# Side-chain substitutions in a nanobody against a DUF2283 protein

The target is a DUF2283 domain-containing protein from candidate division MSBL1.

Target sequence: MRITYDSEANALNIRFQEGEYEKSREVSEGIIIDYSKNEEIMSIEILDADEKISPKTIESITTPSAAKSTA

Starting nanobody, numbered sequentially along the chain: QVQLVESGGGLVQAGDSLRVSCAGSGFISRRNPMGWFRQAPGKEREFVASINIGGNTLYADSVRGRFTISRDNAESMMYLQMNSLKPEDTAVYYCAADKDVRGLSKDPEDYEYWGQGTQVTVSS

In silico complex, binder last:
Amino acid sequence: MRITYDSEANALNIRFQEGEYEKSREVSEGIIIDYSKNEEIMSIEILDADEKISPKTIESITTPSAAKSTA
Amino acid sequence: QVQLVESGGGLVQAGDSLRVSCAGSGFISRRNPMGWFRQAPGKEREFVASINIGGNTLYADSVRGRFTISRDNAESMMYLQMNSLKPEDTAVYYCAADKDVRGLSKDPEDYEYWGQGTQVTVSS
């Protein structure tokens, strides 16, 4: 599982697994679930994240333990 | 106002690699799904690849395995890395931004914002 936060976009991504992306569904305002062709959850996107998640949690996600893109 | 500016096009030889870039105005490339389309002379504009804020991607079959779309969140940039280029990849490459942040689309009608295009020419 990989968690990343884009502070400029104010968007949090929680990637559970890799897979071939098929479709997304917005389950509530600014919360989008991404699904694979096998209908498994690949990731959750949380837009306007600092309006939905506490500052302490966001600060924890932005510490050096956050995954960096290797691709 | 929203502006998208492509760069990095040029003339290369078959088998070469090339990276094209798209610079977006402030909030668009940070929020909206973005994509690459291309248009060769005498052909209709076709989907190449798209990416959302979460890093999920969608590719046309003709480029899958050869092209990689990516984004740079800090600089509001989107890239298309094109490997193993073929003469049939010759086209004007357009970056585009979706009008919505909910998903990825191959349909150019779902994209509201477009760049002016950058020419990619692949010689045999």
């Amino acid at each position: 599982m990989r968690i990343t936060y884009d502070s400029e976009a104010n968007a949090l991504n929680i990637r559970f697994q890799e897979g071939e992306y098929e479709k997304s569904r917005e389950v509530s305002e600014g919360i989008i679930i991404d699904y694979s062709k096998n209908e498994e959850i690949m990731s959750i996107e949380i837009l306007d994240a600092d309006e939905k998640i506490s500052p302490k949690t966001i600060e924890s996600i932005t510490t050096p333990s956050a995954a960096k893109s290797t691709a | 106002q929203v502006q998208l500016v492509e760069s990095g096009g040029g003339l290369v030889q078959a088998g070469d690699s090339l990276r094209v870039s798209c610079a977006g105005s402030g909030f668009i490339s940070r929020r909206n799904p973005m994509g690459w389309f291309r248009q060769a002379p005498g052909k209709e504009r076709e989907f190449v690849a798209s990416i959302n804020i979460g890093g999920n991607t969608l590719y046309a079959d003709s480029v899958r395995g050869r092209f990689t779309i990516s984004r740079d969140n800090a600089e509001s940039m989107m890239y298309l890395q094109m490997n193993s280029l073929k003469p049939e990849d010759t086209a004007v490459y357009y970056c585009a931004a979706d009008k919505d942040v909910r998903g990825l689309s191959k349909d150019p009608e779902d994209y509201e914002y477009w760049g002016q295009g950058t020419q990619v020419t692949v010689s045999s």

All structures and outcomes here were computed, and none was measured.

## 1. Positions 52 and 53

The first variant changed CDR2 asparagine 52 to histidine and isoleucine 53 to lysine. Asn52 had hydrogen-bonded to target Glu45, while Ile53 grazed target Ala9, Ala11, Glu45 and Leu47. The pair ranked lower, so the starting design remained the reference. No reliable binding pose emerged, and neither substitution could be blamed individually.

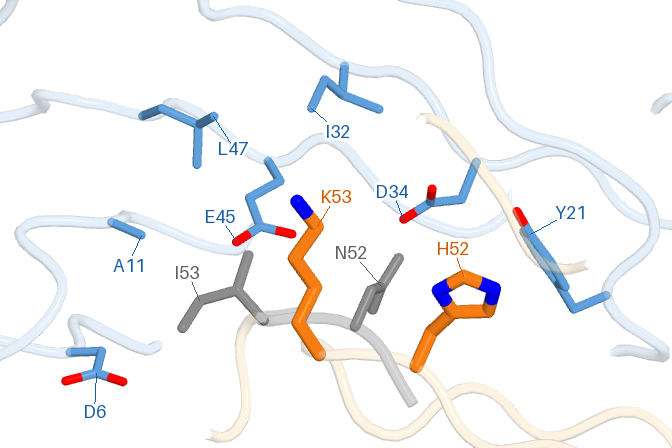
Asparagine 52 to histidine and isoleucine 53 to lysine near target Glu45 and Leu47, with old side chains gray, new ones orange and target residues blue. Throughout, dashed lines are the polar contacts of just the one model drawn; the description keeps to bonds found in a majority of the models.

## 2. Position 102

In CDR3, arginine 102, which lightly brushed target Ser24, Glu26 and Ile32, was changed to tyrosine. Predicted affinity was about the same, and the reference stayed. The variant's placement was uncertain, leaving the ring's contacts unknown.

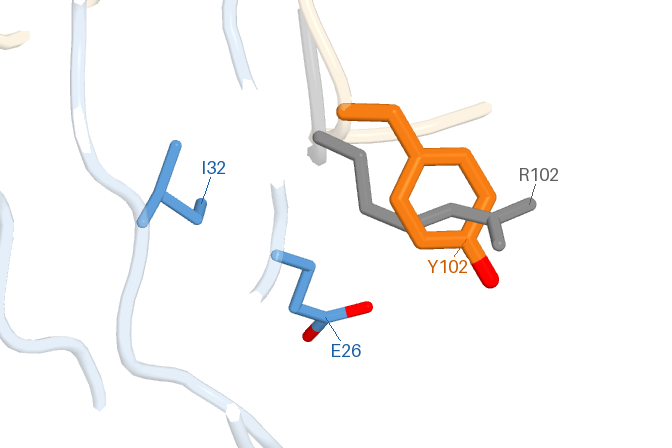
Arginine 102 to tyrosine, with target Glu26 and Ile32.

## 3. Positions 56 and 102

This variant combined CDR2 asparagine 56 to glycine with arginine 102 to phenylalanine. Asn56 had rested against target Tyr21 and hydrogen-bonded to target Asp34; Arg102 made only its light contacts. The calculation disfavored the pair and found no dependable pose. Losing the Asn56 amide may have mattered, but the effects were not separated.

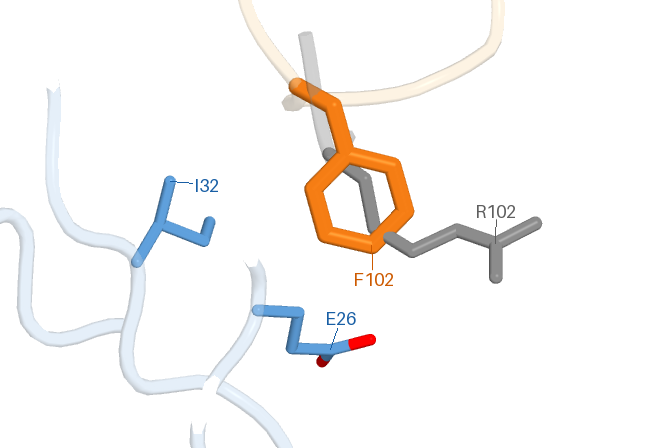
Arginine 102 to phenylalanine, with target Glu26 and Ile32.

## 4. Positions 54 and 98

Next came glycine 54 to phenylalanine in CDR2 and aspartate 98 to glutamate in CDR3. Gly54 had a backbone hydrogen bond to target Arg15, and Asp98 had no lasting target contact. Computed binding went up, making this the new reference.

Phe54 kept the backbone bond and lay against target Ala11, Leu12, Asn13 and Glu45, while binder Arg31 gained contact with target Ala9. Glu98 stayed clear of the target. The ring plausibly covered surface that glycine had left bare, although this variant alone could not apportion the credit.

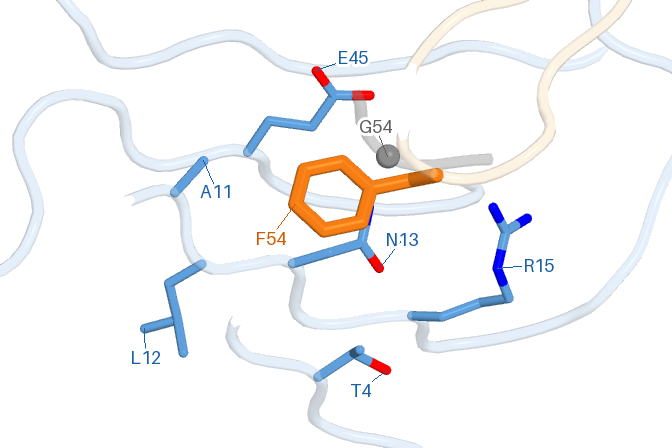
Glycine 54 to phenylalanine, with target Ala11, Leu12, Asn13, Arg15 and Glu45.

## 5. Positions 30 and 103

CDR1 arginine 30 was changed to histidine, and CDR3 glycine 103 to glutamate. Arg30 had formed a salt bridge with target Glu8, and Gly103 skimmed target Tyr21 and Ser24. The variant ranked lower and could not be placed reliably. Both substitutions made the binder more negative, which may have suited this acidic target poorly.

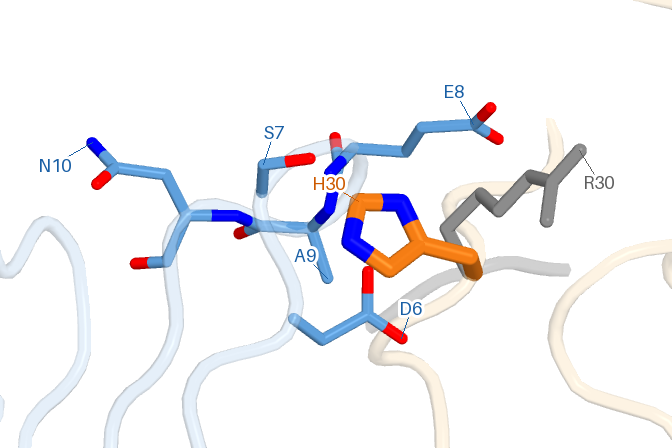
Arginine 30 to histidine, overlaid on the earlier design's pose, with target Asp6 and Glu8.

## 6. Position 101

Valine 101 in CDR3, which leaned on target Leu47, was changed to alanine. The substitution was computed to be favorable and was carried forward. Ala101 still touched Leu47, so a methyl group apparently sufficed for this hydrophobic contact. The contacts did not explain the gain itself.

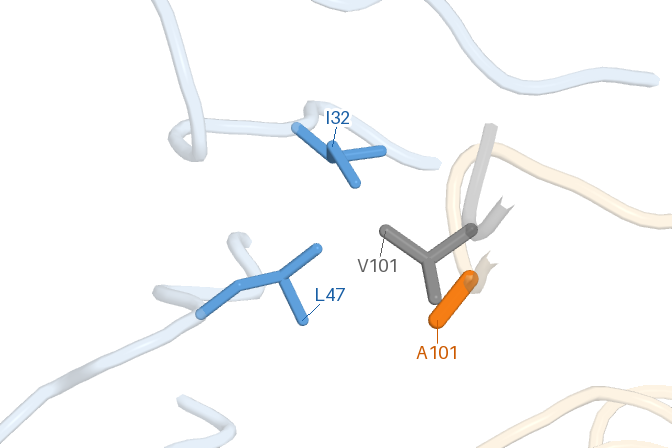
Valine 101 to alanine, with target Ile32 and Leu47.

## 7. Position 58

CDR2 leucine 58, lying against target Tyr21, was changed to phenylalanine. Predicted affinity was far lower, and no trustworthy pose was found. Although aromatic rings often pair well, this site may have needed leucine's particular size and shape.

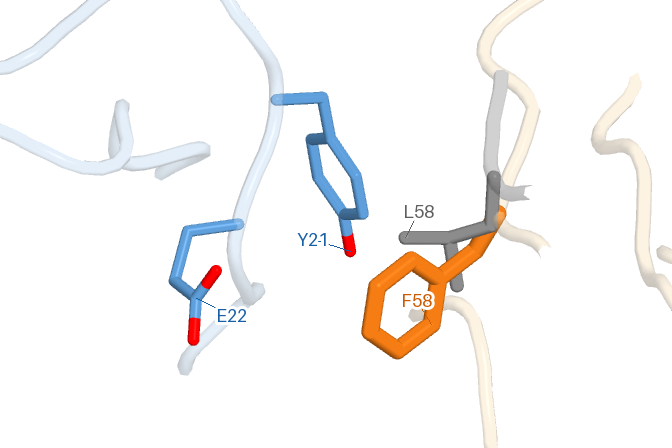
Leucine 58 to phenylalanine, with target Tyr21 and Glu22.

## 8. Position 52

The substitution here was asparagine 52 to arginine, replacing a hydrogen-bond partner of target Glu45. It was disfavored by the calculation.

Arg52 formed salt bridges with target Asp34 and Glu45, hydrogen-bonded to Ser24 and touched Ile32. Binder Ile53 and Phe54 also reached target Asp6, but binder Leu104 lost its backbone hydrogen bond to target Tyr21. The long side chain may have shifted the interface at a cost that the new salt bridges did not repay.

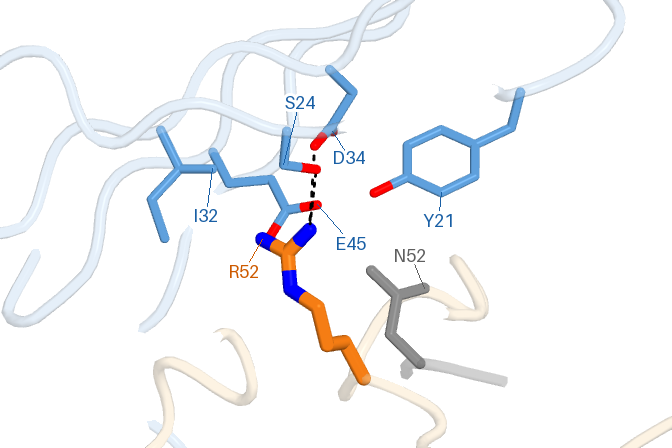
Asparagine 52 to arginine, with target Ser24, Ile32, Asp34 and Glu45.

## 9. Position 104

In CDR3, leucine 104 was changed to phenylalanine. The leucine had both nestled against target Tyr21 and hydrogen-bonded to it through the backbone. Computed binding went down sharply, and the pose was unresolved. Perhaps the rigid ring could not fit in a way that preserved both interactions.

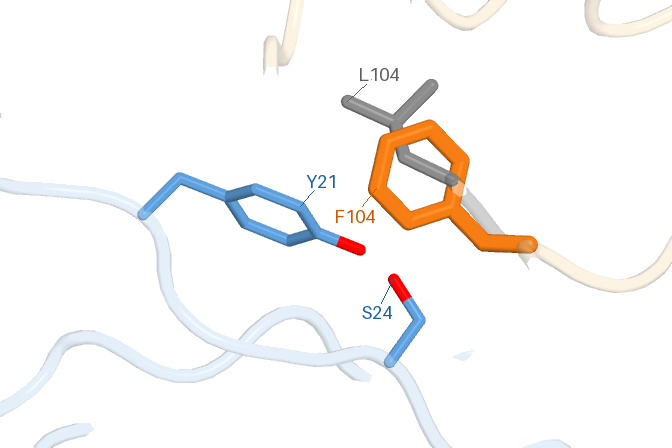
Leucine 104 to phenylalanine, with target Tyr21 and Ser24.

## 10. Position 104

Another variant changed leucine 104 to proline, at the same double contact with target Tyr21. It ranked below the reference. Pro104 still touched Tyr21 but lacked the backbone bond, and binder Phe54 lost its own to target Arg15. Proline has no amide hydrogen and restricts the backbone, either of which could have disturbed the fit.

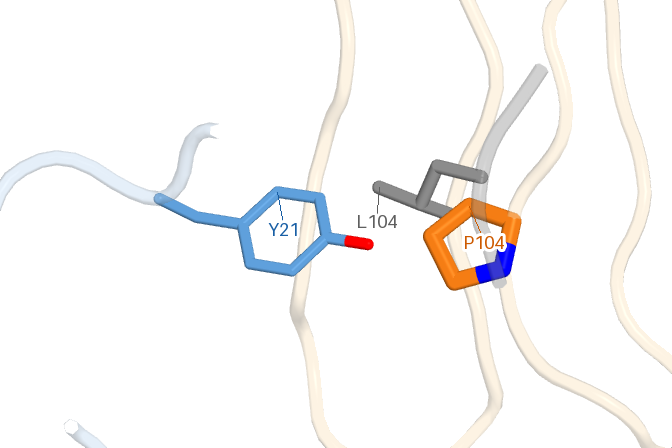
Leucine 104 to proline, with target Tyr21.

## 11. Position 30

Arginine 30 was changed to asparagine. In the current reference it formed a salt bridge with target Asp6 and lay against target Glu8. Predicted affinity was essentially unchanged, and the reference was kept.

Asn30 only grazed Glu8, and binder Arg31 lost a salt bridge with target Asp48. However, binder Arg31, Ile53 and Leu58 gained contacts with target Glu8, Asp6 and Glu22, respectively. These may have compensated, or the lost salt bridges may have been worth little.

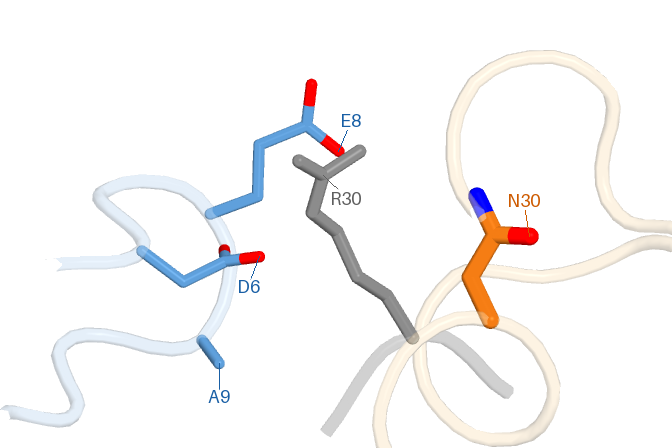
Arginine 30 to asparagine, with target Asp6, Glu8 and Ala9.

## 12. Positions 103 and 104

Glycine 103 to tryptophan was paired with leucine 104 to isoleucine. Gly103 had sat loosely by target Tyr21 and Ser24, and Leu104 held Tyr21 through side chain and backbone. The pair was computed to be strongly unfavorable, with no credible pose. Tryptophan's bulk, isoleucine's branching near the backbone, or both could have distorted the loop.

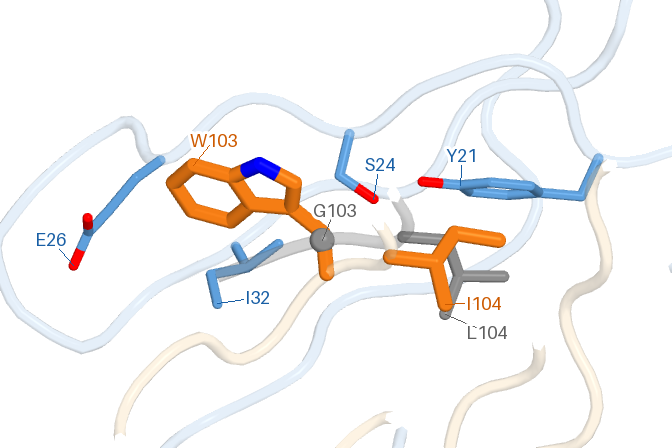
Glycine 103 to tryptophan and leucine 104 to isoleucine, with target Tyr21, Ser24, Glu26 and Ile32.

## 13. Position 57

CDR2 threonine 57, in marginal contact with target Tyr21, was changed to histidine. The calculation favored this variant, which became the reference. His57 touched Tyr21 just as faintly, so the contacts offered no explanation.

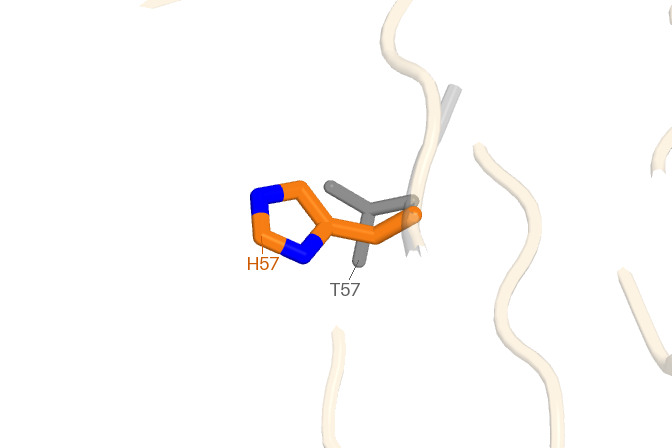
Threonine 57 to histidine, with no target residue close enough to draw.

## 14. Position 58

Leucine 58 to valine shortened a side chain that rested on target Tyr21. Computed binding went down. Val58 made no persistent target contact, presumably for lack of reach. Together with the phenylalanine variant, this suggested a site tolerating neither a shorter nor a bulkier group.

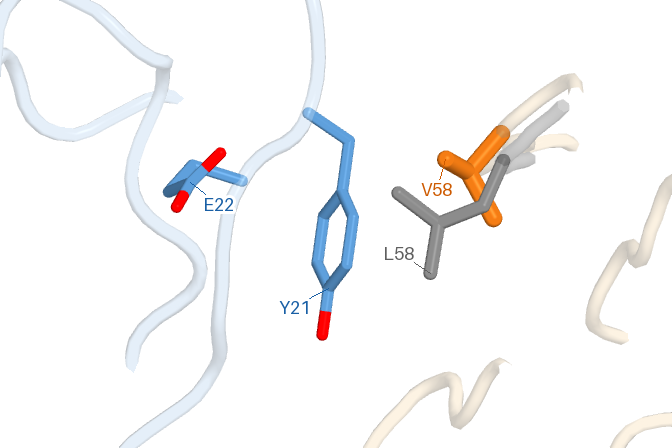
Leucine 58 to valine, with target Tyr21 and Glu22.

## 15. Position 54

This variant changed phenylalanine 54 to glycine, the starting residue. The ring had covered target Thr4, Ala11, Leu12, Asn13 and Glu45, and its backbone bonded to Arg15. Predicted affinity was much lower.

Gly54 retained only the backbone bond. Binder Asn56 lost a hydrogen bond to target Glu45, and binder Ala101 left target Leu47, while binder Phe27 and Asn56 gained contacts with target Ala9 and Asp34, respectively. This single reversal isolated the ring's value and supported it as the likely source of the gain in variant 4.

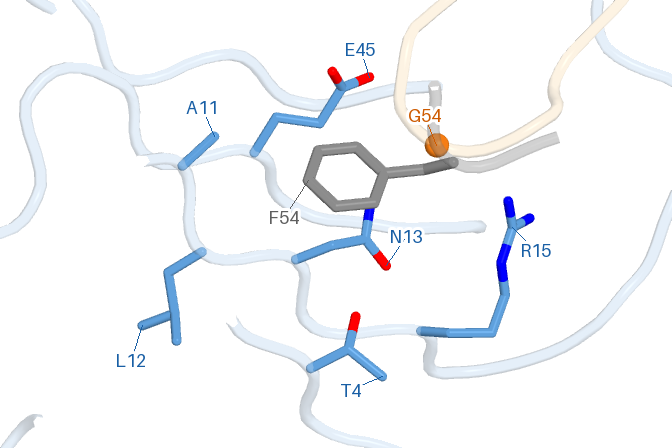
Phenylalanine 54 to glycine, with target Thr4, Ala11, Leu12, Asn13, Arg15 and Glu45.

## 16. Position 52

Asparagine 52, still hydrogen-bonded to target Glu45, was changed to leucine. The variant ranked lower. Leu52 touched target Tyr21 instead, and binder Asn56 traded its bond to Glu45 for one to target Ser43, while binder Phe54 reached target Asp6. Glu45 thus lost polar partners. Given the arginine result, position 52 seemed to need a side chain both compact and polar.

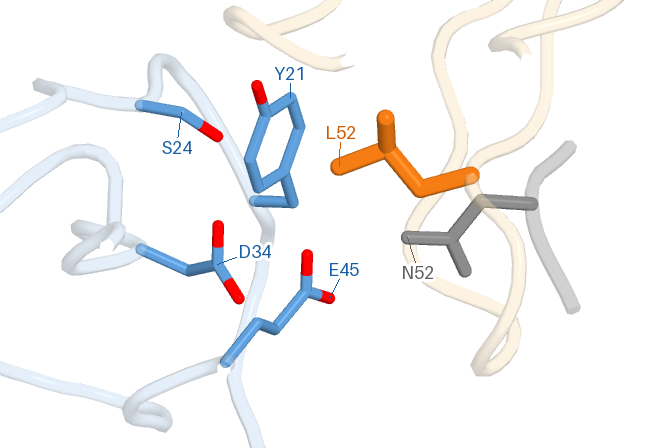
Asparagine 52 to leucine, with target Tyr21, Ser24, Asp34 and Glu45.

## 17. Position 34

The binder's methionine 34, a CDR1 residue without sustained target contact, was changed to leucine. Predicted affinity was higher, and the substitution joined the reference. Leu34 also stayed away from the target, but binder Phe27 gained contact with target Ala9. This position usually faces the nanobody core, so leucine may have adjusted the loop from beneath.

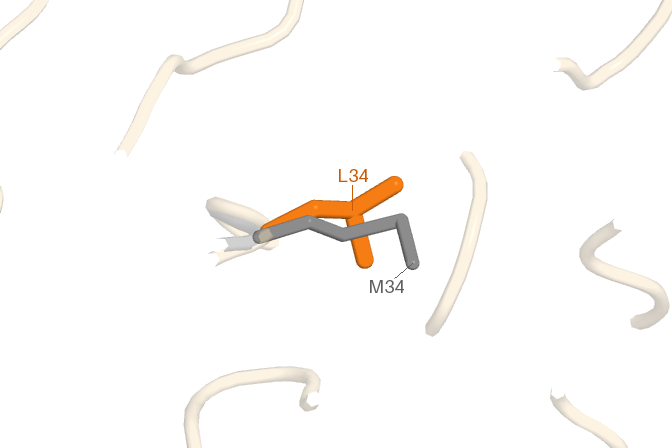
Methionine 34 to leucine, with no target residue near enough to draw.

## 18. Positions 54 and 102

Phenylalanine 54 to asparagine was combined with arginine 102 to serine. Phe54 had covered its patch around target Ala11. Arg102 by now lay against target Glu26 and Leu47 and formed salt bridges with target Glu26 and Glu29. The calculation strongly disfavored the pair and gave no reliable pose. Losing the ring probably contributed, judging by variant 15, but the serine's share was unknown.

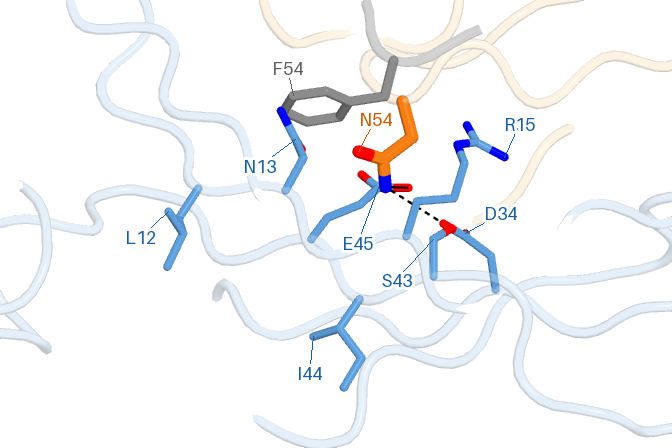
Phenylalanine 54 to asparagine, with target Leu12, Asn13, Arg15 and Glu45.

## 19. Position 56

Asparagine 56 was changed to phenylalanine. It had hydrogen-bonded to target Arg15, Asp34 and Glu45 while touching Tyr21. The variant ranked far lower.

Phe56 pressed against target Arg15, Tyr21, Asp34, Met42 and Ser43 but made no hydrogen bonds, and binder Phe54 lost contact with target Thr4. Covering charged groups without supplying polar partners was the likely cost.

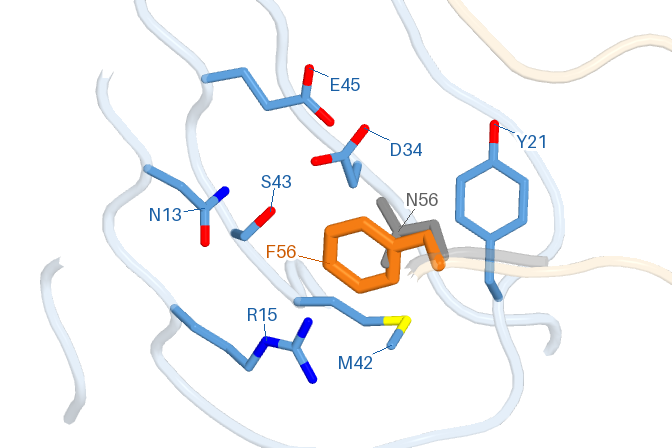
Asparagine 56 to phenylalanine, with target Arg15, Tyr21, Asp34, Met42, Ser43 and Glu45.

## The final design and what the target wants

Variant 17 was the best overall and ranked far higher than the start, with a confidently predicted interface. It carried methionine 34 to leucine, glycine 54 to phenylalanine, threonine 57 to histidine, aspartate 98 to glutamate and valine 101 to alanine.

Final sequence: QVQLVESGGGLVQAGDSLRVSCAGSGFISRRNPLGWFRQAPGKEREFVASINIFGNHLYADSVRGRFTISRDNAESMMYLQMNSLKPEDTAVYYCAAEKDARGLSKDPEDYEYWGQGTQVTVSS

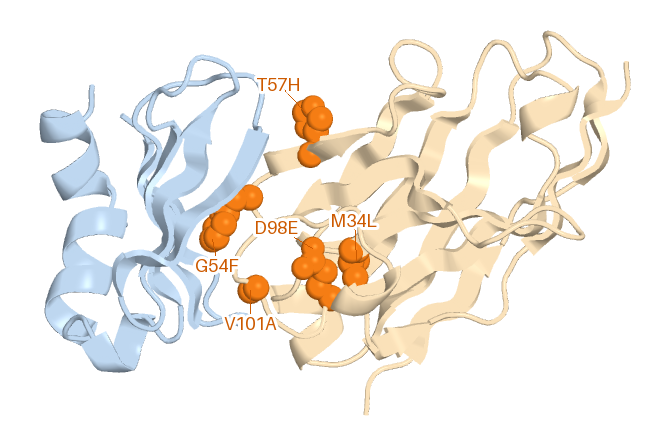
The final complex, with the target pale blue, the binder pale orange and side chains that differ from the start as orange spheres.

The predictions favored an interface centered on CDR2. Binder position 54 did best with phenylalanine covering the target strand around Ala11, Leu12 and Asn13. Beside it, compact polar asparagines suited the target's charged cluster: Asn52 bonded to Glu45, and Asn56 to Arg15, Asp34 and Glu45. Target Tyr21 was best met by leucines at binder positions 58 and 104, the latter with its backbone hydrogen bond intact.

Alanine at binder position 101 was preferred to valine against target Leu47. Binder Arg30 and Arg102 paired with acidic target residues, although each had a replacement that ranked about the same, Arg102 only in the starting design and with an uncertain pose. Binder Leu34 and His57 were favored with little or no direct contact.

The calculations argued against removing the ring at binder position 54, placing long or nonpolar side chains at 52, using phenylalanine at 56, 58 or 104, shortening 58, or putting proline at 104. Substitutions at 103 were disfavored too, but were only tried in pairs. Extra contacts did not raise predicted affinity when they came at the expense of existing hydrogen bonds.